# Substitutions in a nanobody against a DUF2203 protein

The target is a DUF2203 domain-containing protein from a Gammaproteobacteria bacterium.

Target sequence: MNTRSEPLNHTVIHIGAESRYFTLAEAQALLPVLRKISRESQRLLAPVQDDLSHAIPGSREHAVLQQEYARLVQAWKQKMERLGVETRSLWNVDLHTGDGCLCWRFPEHSILYWHAADEDCSNRRPLQQVIEEHDPDWVGI

Starting nanobody, numbered sequentially: QVQLQESGGGLVQPGGSLRLSCAASGTIIGLHFMGWYRQAPGKERELVASITRYGMTDYAESVEGRFTISRDNVKNTLYLQMNSLKPEDTAMYYCRDYKTNSWGQGTQVTVSS

This is the structural model for those sequences.
């Protein structure tokens, strides 16, 4: 469950942003923006990961660095959400097609995978196979 | 290599204020995780305040609301503003740069009437 709110009265998939449905063409057209934002976020996160490696696990110093890391991950997620895509974990982006999601994992160069609505990117399938098996309408012939 | 030099300590009455400085040379500390620590006689060194690479701050409960950590990237200097000082704040104060694991020599703060 997202928790932008609630306090909790801010769930969820979260009401701050709208997920949308994508055709394959629309998803591929968005990809350069997804890559740019993710590269910028990676540049910010990498030094914090390095800072964490020098702090003793369990220390107060380590805890504050973990909070900074989490804030930067949340900022990346919010940027993705503003583009209408969904993220469940860092670097994994779902672009909804209605019956499932096109699945992109930074820094992949293309969108080449899809997963069903009740799955996630860990169970993603090669997109070409899905197209051949189901002839989906979001490919846009 | 990296040099950290604290200054600004001294003797002050309870309720008074001091501003500690930690001047850095040999590296630019503007995007470093930095901390102020203190050590009173007979006690272990403890973290007082820290500032992360991107400006998130954290404070020990004993100083929260009274102390403020900050950094000036132009002067390459870390600060600790200490207000409402108490005798319990008496200690040697050290700055630390986590990236280089460097410590300064310390500056003494004594709060006494």
């Amino acid at each position: 469950m997202n928790t932008r709110s609630e306090p909790l009265n801010h769930t969820v998939i979260h009401i701050g942003a709208e997920s949308r449905y994508f055709t394959l063409a629309e998803a591929q057209a968005l990809l350069p923006v997804l890559r740019k934002i993710s590269r910028e976020s990676q540049r910010l996160l990498a030094p914090v990961q390095d800072d964490l490696s020098h702090a003793i696990p369990g220390s107060r110093e380590h805890a504050v660095l973990q909070q900074e890391y989490a804030r930067l991950v949340q900022a990346w997620k919010q940027k993705m959400e503003r583009l209408g895509v969904e993220t469940r974990s860092l670097w994994n982006v779902d672009l909804h097609t209605g019956d499932g999601c096109l699945c992109w994992r930074f820094p992949e160069h293309s969108i080449l995978y899809w997963h069903a609505a009740d799955e996630d990117c860990s169970n993603r399938r090669p997109l070409q196979q899905v197209i051949e098996e189901h002839d989906p309408d979001w490919v846009g012939i | 290599q990296v040099q950290l030099q604290e200054s600004g300590g001294g003797l002050v009455q309870p309720g008074g204020s001091l501003r500690l400085s930690c001047a850095a040379s040999g590296t630019i500390i503007g995007l470093h995780f930095m901390g102020w620590y203190r050590q009173a006689p007979g006690k272990e060194r403890e973290l007082v305040a820290s500032i992360t690479r991107y400006g998130m701050t954290d404070y020990a409960e004993s100083v929260e609301g009274r102390f403020t950590i900050s950094r000036d990237n132009v002067k390459n200097t870390l600060y600790l503003q200490m207000n409402s000082l108490k005798p319990e704040d008496t200690a040697m104060y050290y700055c630390r740069d986590y990236k280089t694991n460097s410590w300064g020599q310390g500056t003494q703060v004594t709060v006494s009437s």

All structures and binding changes here are computed predictions, not experimental observations.

## CDR2 and the neighbouring loops

Problem: What does S50->D + T52->A + R53->H do in the binder's CDR2?

Solution: Predicted affinity is much lower, and no reliable pose emerges. In the starting design, T52 hydrogen-bonds to target E68 and R53 forms a salt bridge with target D51. Losing both while adding an acid near an acidic surface may be responsible, so the start remains the working design.

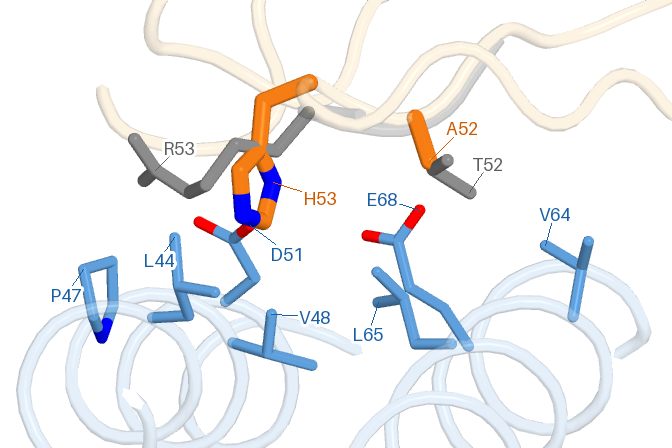
R53->H + T52->A overlaid on the earlier pose near target D51, V64 and E68, with old side chains gray, new ones orange and target residues blue. Here and below, any dashes link polar atoms that lie close in one sampled model; the description keeps to bonds found in a majority of the models.

Problem: How does I28->S + R53->P + K99->R fare?

Solution: Predicted affinity is higher, and this becomes the working design. P53 gives up the salt bridge but rests against target V48 as well as P47. In CDR3, where K99 only grazed target D50, R99 pairs with both D50 and D51 and hydrogen-bonds to the target's P47 backbone. Binder L31 gains contact with target P47, and F33 with target D51. Position 28 makes no lasting contact either way, and this step cannot apportion the credit.

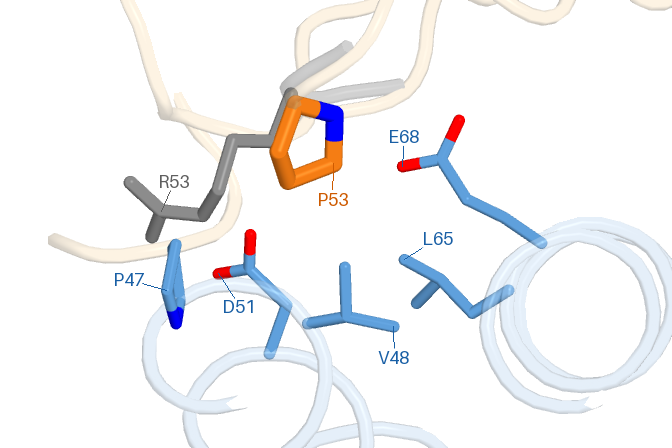
R53->P beside target P47, V48 and D51.

Problem: What follows from L31->E in CDR1 + Y98->V in CDR3?

Solution: Predicted affinity is essentially unchanged, so the working design stays. E31 touches target P47 as leucine did. Position 98 trades target E61 for H54 and A55, while binder R96 gains a salt bridge with E61. The substitutions could be neutral or could cancel.

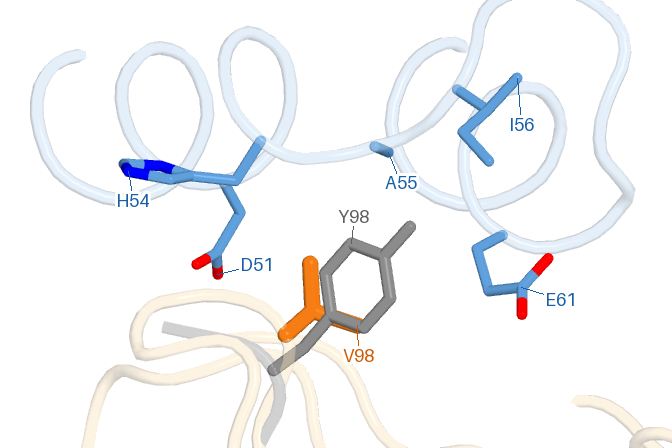
Y98->V near target H54, A55 and E61.

Problem: What is the effect of T52->V + Y54->W in CDR2?

Solution: Predicted affinity is far lower, with no dependable pose. Valine lacks the hydroxyl that lets threonine bond to target E68. Binder Y54 lies against target L44, P47, V48, E68 and L72 and hydrogen-bonds to the L44 backbone, an arrangement that bulkier tryptophan may not reproduce.

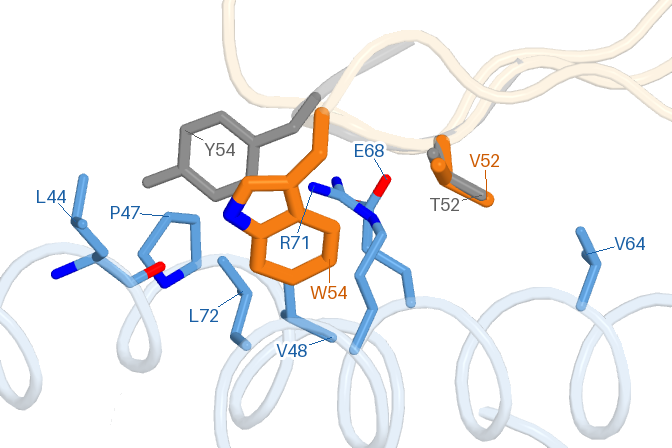
Y54->W + T52->V overlaid on the earlier pose among target L44, V48, E68 and L72.

## CDR1 and the surface around target D51

Problem: Where does L31->E + H32->R leave the design?

Solution: Predicted affinity ends up lower. E31 still meets target P47, and R32 only brushes target D51, as histidine did, without forming a salt bridge. These contacts do not explain the decline.

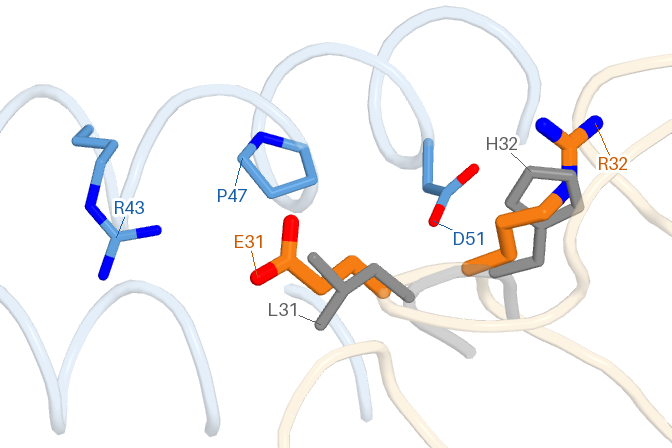
L31->E + H32->R near target R43, P47 and D51.

Problem: What happens with H32->Y + T52->S?

Solution: The pose becomes uncertain and predicted affinity is much lower. Serine keeps a hydroxyl but lacks threonine's methyl group, which may help it sit against target V64. Alternatively, tyrosine may be too large at position 32, where histidine scarcely reaches target D51.

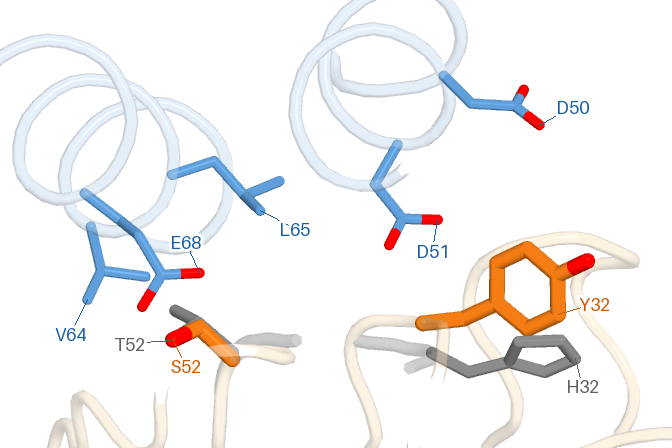
H32->Y + T52->S overlaid on the earlier pose near target D51, V64 and E68.

Problem: How does the design respond to F33->E + Y98->L?

Solution: Predicted affinity is sharply lower, and no convincing pose is found. Binder F33 contacts target V64 and L65 along with the acids D51 and E61. Glutamate would plausibly lose the nonpolar packing and repel those acids, though removing Y98 from target E61 may also matter.

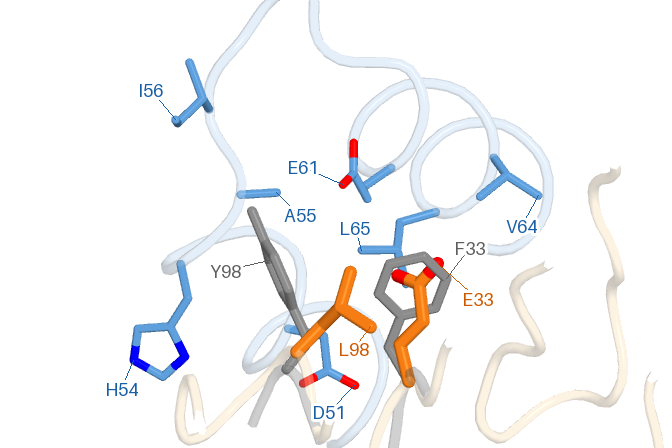
F33->E + Y98->L overlaid on the earlier pose near target D51, E61, V64 and L65.

## CDR2 along the target's helices

Problem: What does Y54->L do on its own?

Solution: It gives lower predicted affinity. Leucine keeps most of the packing and the backbone hydrogen bond to target E68, but loses target P47 and the bond to the target's L44 backbone. Binder T52 also slips off target V64. The site seems to reward tyrosine's reach and hydroxyl beyond hydrophobicity alone.

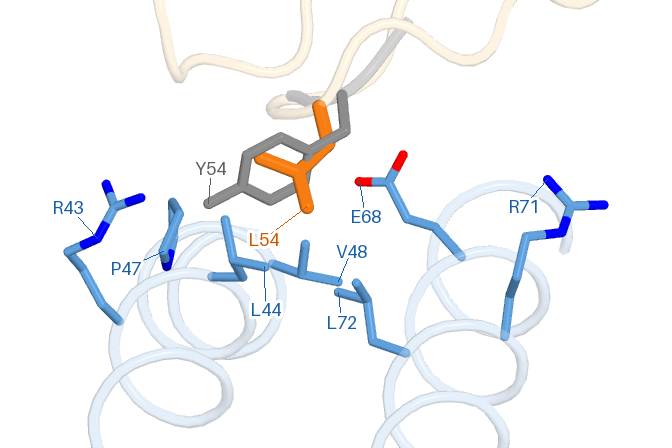
Y54->L among target L44, P47, V48, E68 and L72.

Problem: What comes of M56->L + R99->D?

Solution: Predicted affinity is far lower, without a trustworthy pose. Aspartate puts a negative charge where R99 paired with target D50 and D51, making repulsion a likely cause. The effect of replacing M56, which lies along target V64, Q67 and E68, cannot be separated out.

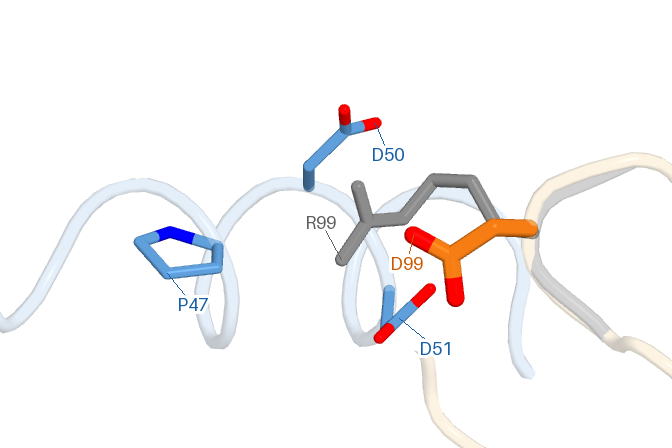
R99->D overlaid on the earlier pose beside target P47, D50 and D51.

Problem: How does P53->R, a return to the starting residue, compare?

Solution: Predicted affinity is lower. Arginine touches target P47 but not V48, and does not recover its salt bridge with target D51. Binder L31 loses target P47, and F33 loses target D51. This isolates proline as useful, perhaps because it positions CDR1 as well.

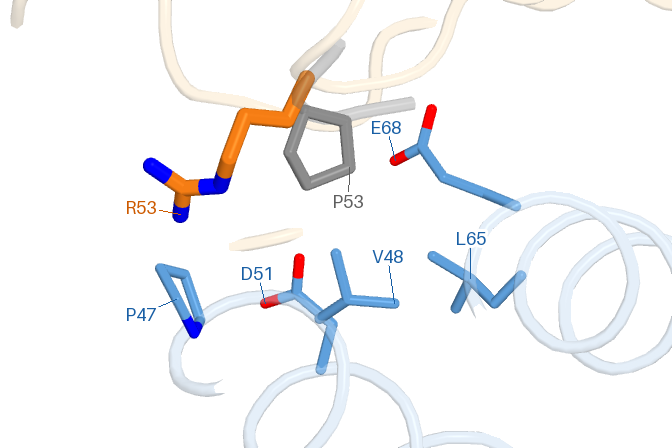
P53->R near target P47, V48 and D51.

Problem: What results from F33->R + Y54->E + Y59->D?

Solution: Predicted affinity is much lower, and the binder has no well-defined placement. Both F33 and Y54 give way to charged residues on largely nonpolar patches, and E54 would sit near target E68. Binder Y59 bonded to target R60 through its backbone, so its side chain's role is less clear.

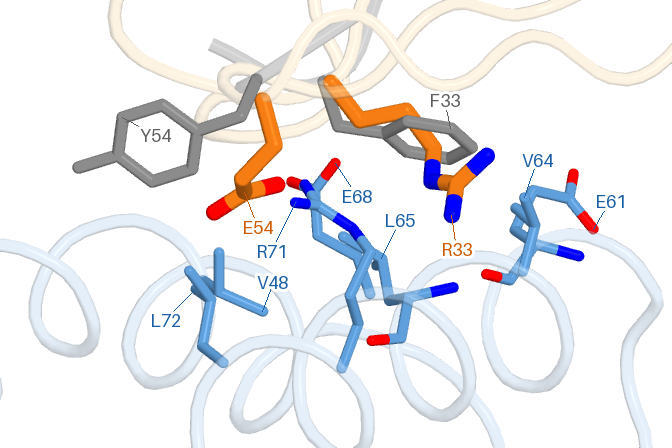
Y54->E + F33->R overlaid on the earlier pose near target V48, V64, L65 and E68.

Problem: And what about P53->I?

Solution: Predicted affinity is far lower, although isoleucine still touches target P47 and V48. As with arginine, binder L31 loses target P47 and F33 loses target D51. Proline's rigid ring may shape the loop in a way isoleucine cannot, but the contacts do not explain why this loss exceeds arginine's.

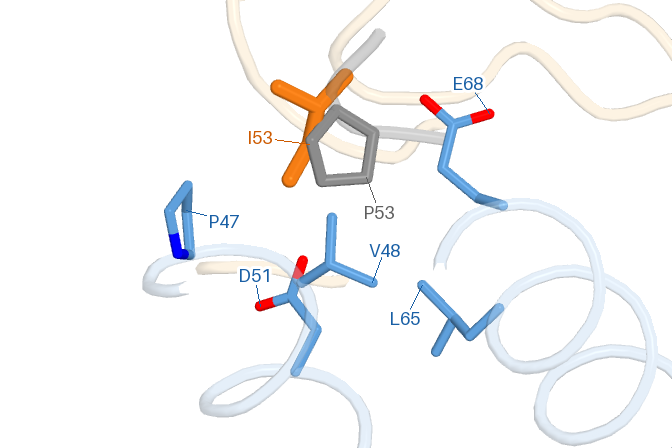
P53->I beside target P47, V48 and D51.

## CDR3 and the supporting positions

Problem: What does Y98->V do by itself?

Solution: Predicted affinity is higher, and the working design takes up V98. Valine leaves target E61 for H54 and A55. Binder R96 gains a salt bridge with target E61, and the R99 backbone bonds to target H54, so the smaller side chain may let CDR3 settle better. This apparently outweighs losing T52's contact with target V64 and Y59's bond to target R60. It also suggests that L31->E masked the benefit earlier.

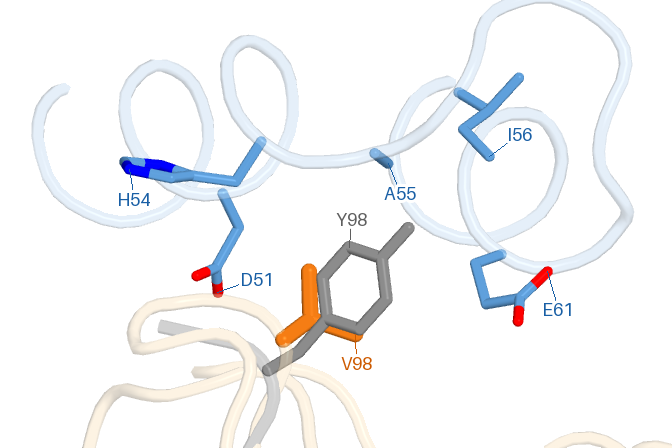
Y98->V beside target H54, A55 and E61.

Problem: How does L31->I + F33->L play out in CDR1?

Solution: The result is lower predicted affinity. I31 only skims target P47, and L33 keeps the backbone bond to target D51 but no longer packs against D51 or V64. Some contacts are gained elsewhere, while binder L47, P53 and V98 each lose one. The original shapes seem to fit better.

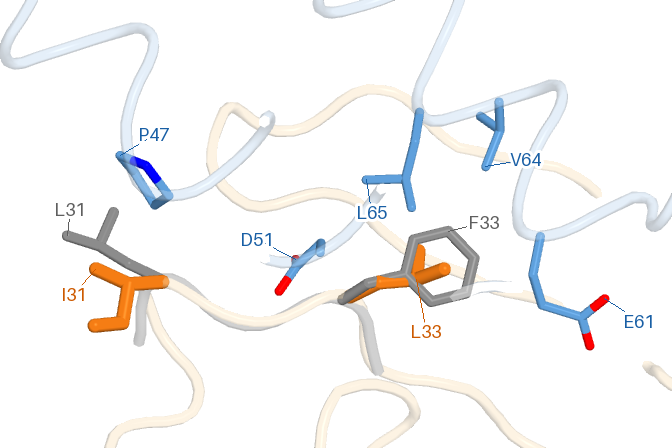
F33->L + L31->I near target P47, D51, V64 and L65.

Problem: What is the outcome of G30->D + S50->G?

Solution: Predicted affinity is higher, and both substitutions join the working design. Neither new residue holds a contact with the target, and S50 had only grazed target V64. Yet binder T52 now packs against target V64 and L65, and the backbone of framework residue L47 bonds to target R60. Removing the serine side chain may allow a closer approach, though D30 could also contribute.

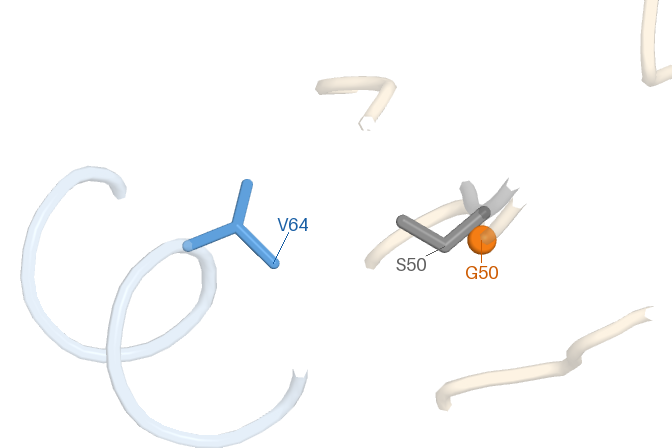
S50->G near target V64.

Problem: What does G55->D + R99->E bring?

Solution: Predicted affinity is much lower, with no credible pose. E99 would face target D50 and D51 in place of arginine's salt bridges, and binder D55 would lie near target E68. Either could plausibly cause repulsion.

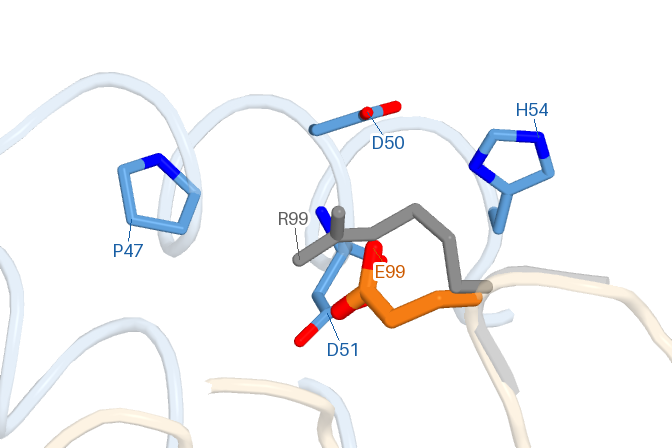
R99->E overlaid on the earlier pose near target D50, D51 and H54.

Problem: How does P53->A fare?

Solution: Predicted affinity is far lower. Alanine loses target P47 and V48 and hardly reaches target E68. Binder L31 again loses target P47, and binder L47 loses its bond to target R60. Small, branched and charged replacements all fall short here, suggesting that proline's particular geometry matters.

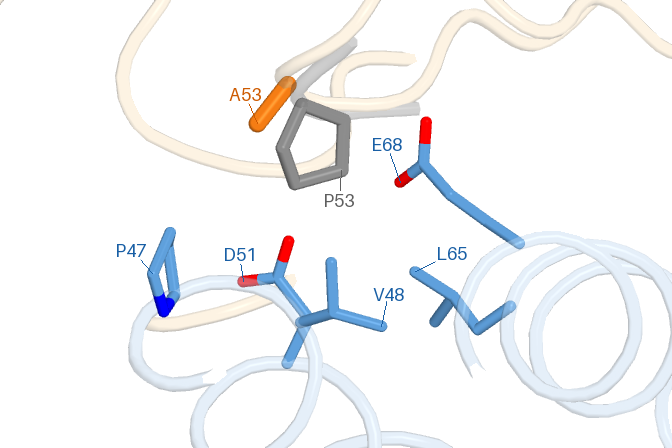
P53->A near target P47, V48 and E68.

## What this target wants from a binder

The best design carries I28->S + G30->D + S50->G + R53->P + Y98->V + K99->R. Its predicted affinity is much higher than the start's, and its interface is modelled with confidence.

Final sequence: QVQLQESGGGLVQPGGSLRLSCAASGTSIDLHFMGWYRQAPGKERELVAGITPYGMTDYAESVEGRFTISRDNVKNTLYLQMNSLKPEDTAMYYCRDVRTNSWGQGTQVTVSS

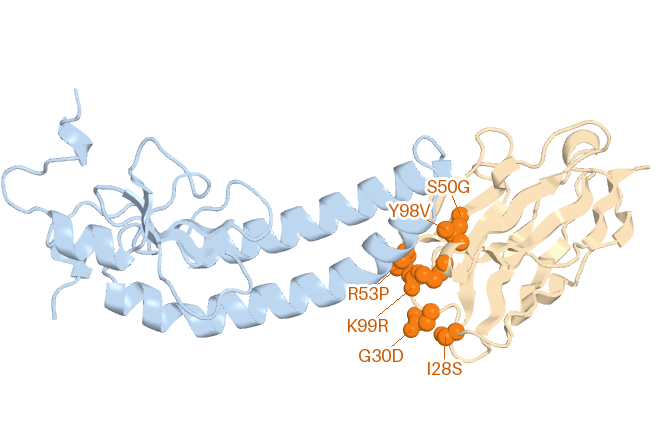
The final complex, with the target pale blue, the binder pale orange and side chains that differ from the start as orange spheres.

The predictions favor nonpolar cover for the target's helices, with polar partners for the charges around them. In CDR2, that means P53 against target P47 and V48, and Y54 spanning target L44 to L72 while bonding to the L44 backbone. In CDR3, compact V98 suits target H54 and A55, with R96 pairing with target E61 and R99 with target D50 and D51.

The models also support keeping binder T52 at target E68, F33 over target V64 and L65, and L31 on target P47, although these were changed only in combinations. Binder Y37 at target E61, M56 along target V64, Q67 and E68, and L47, D58 and Y59 at target R60 complete the interface. Glycine at binder position 50 may leave useful room.

The predictions disfavor replacing binder P53 or Y54, putting charges at binder positions 33 and 54, and placing acids opposite the target's own, especially at binder position 99.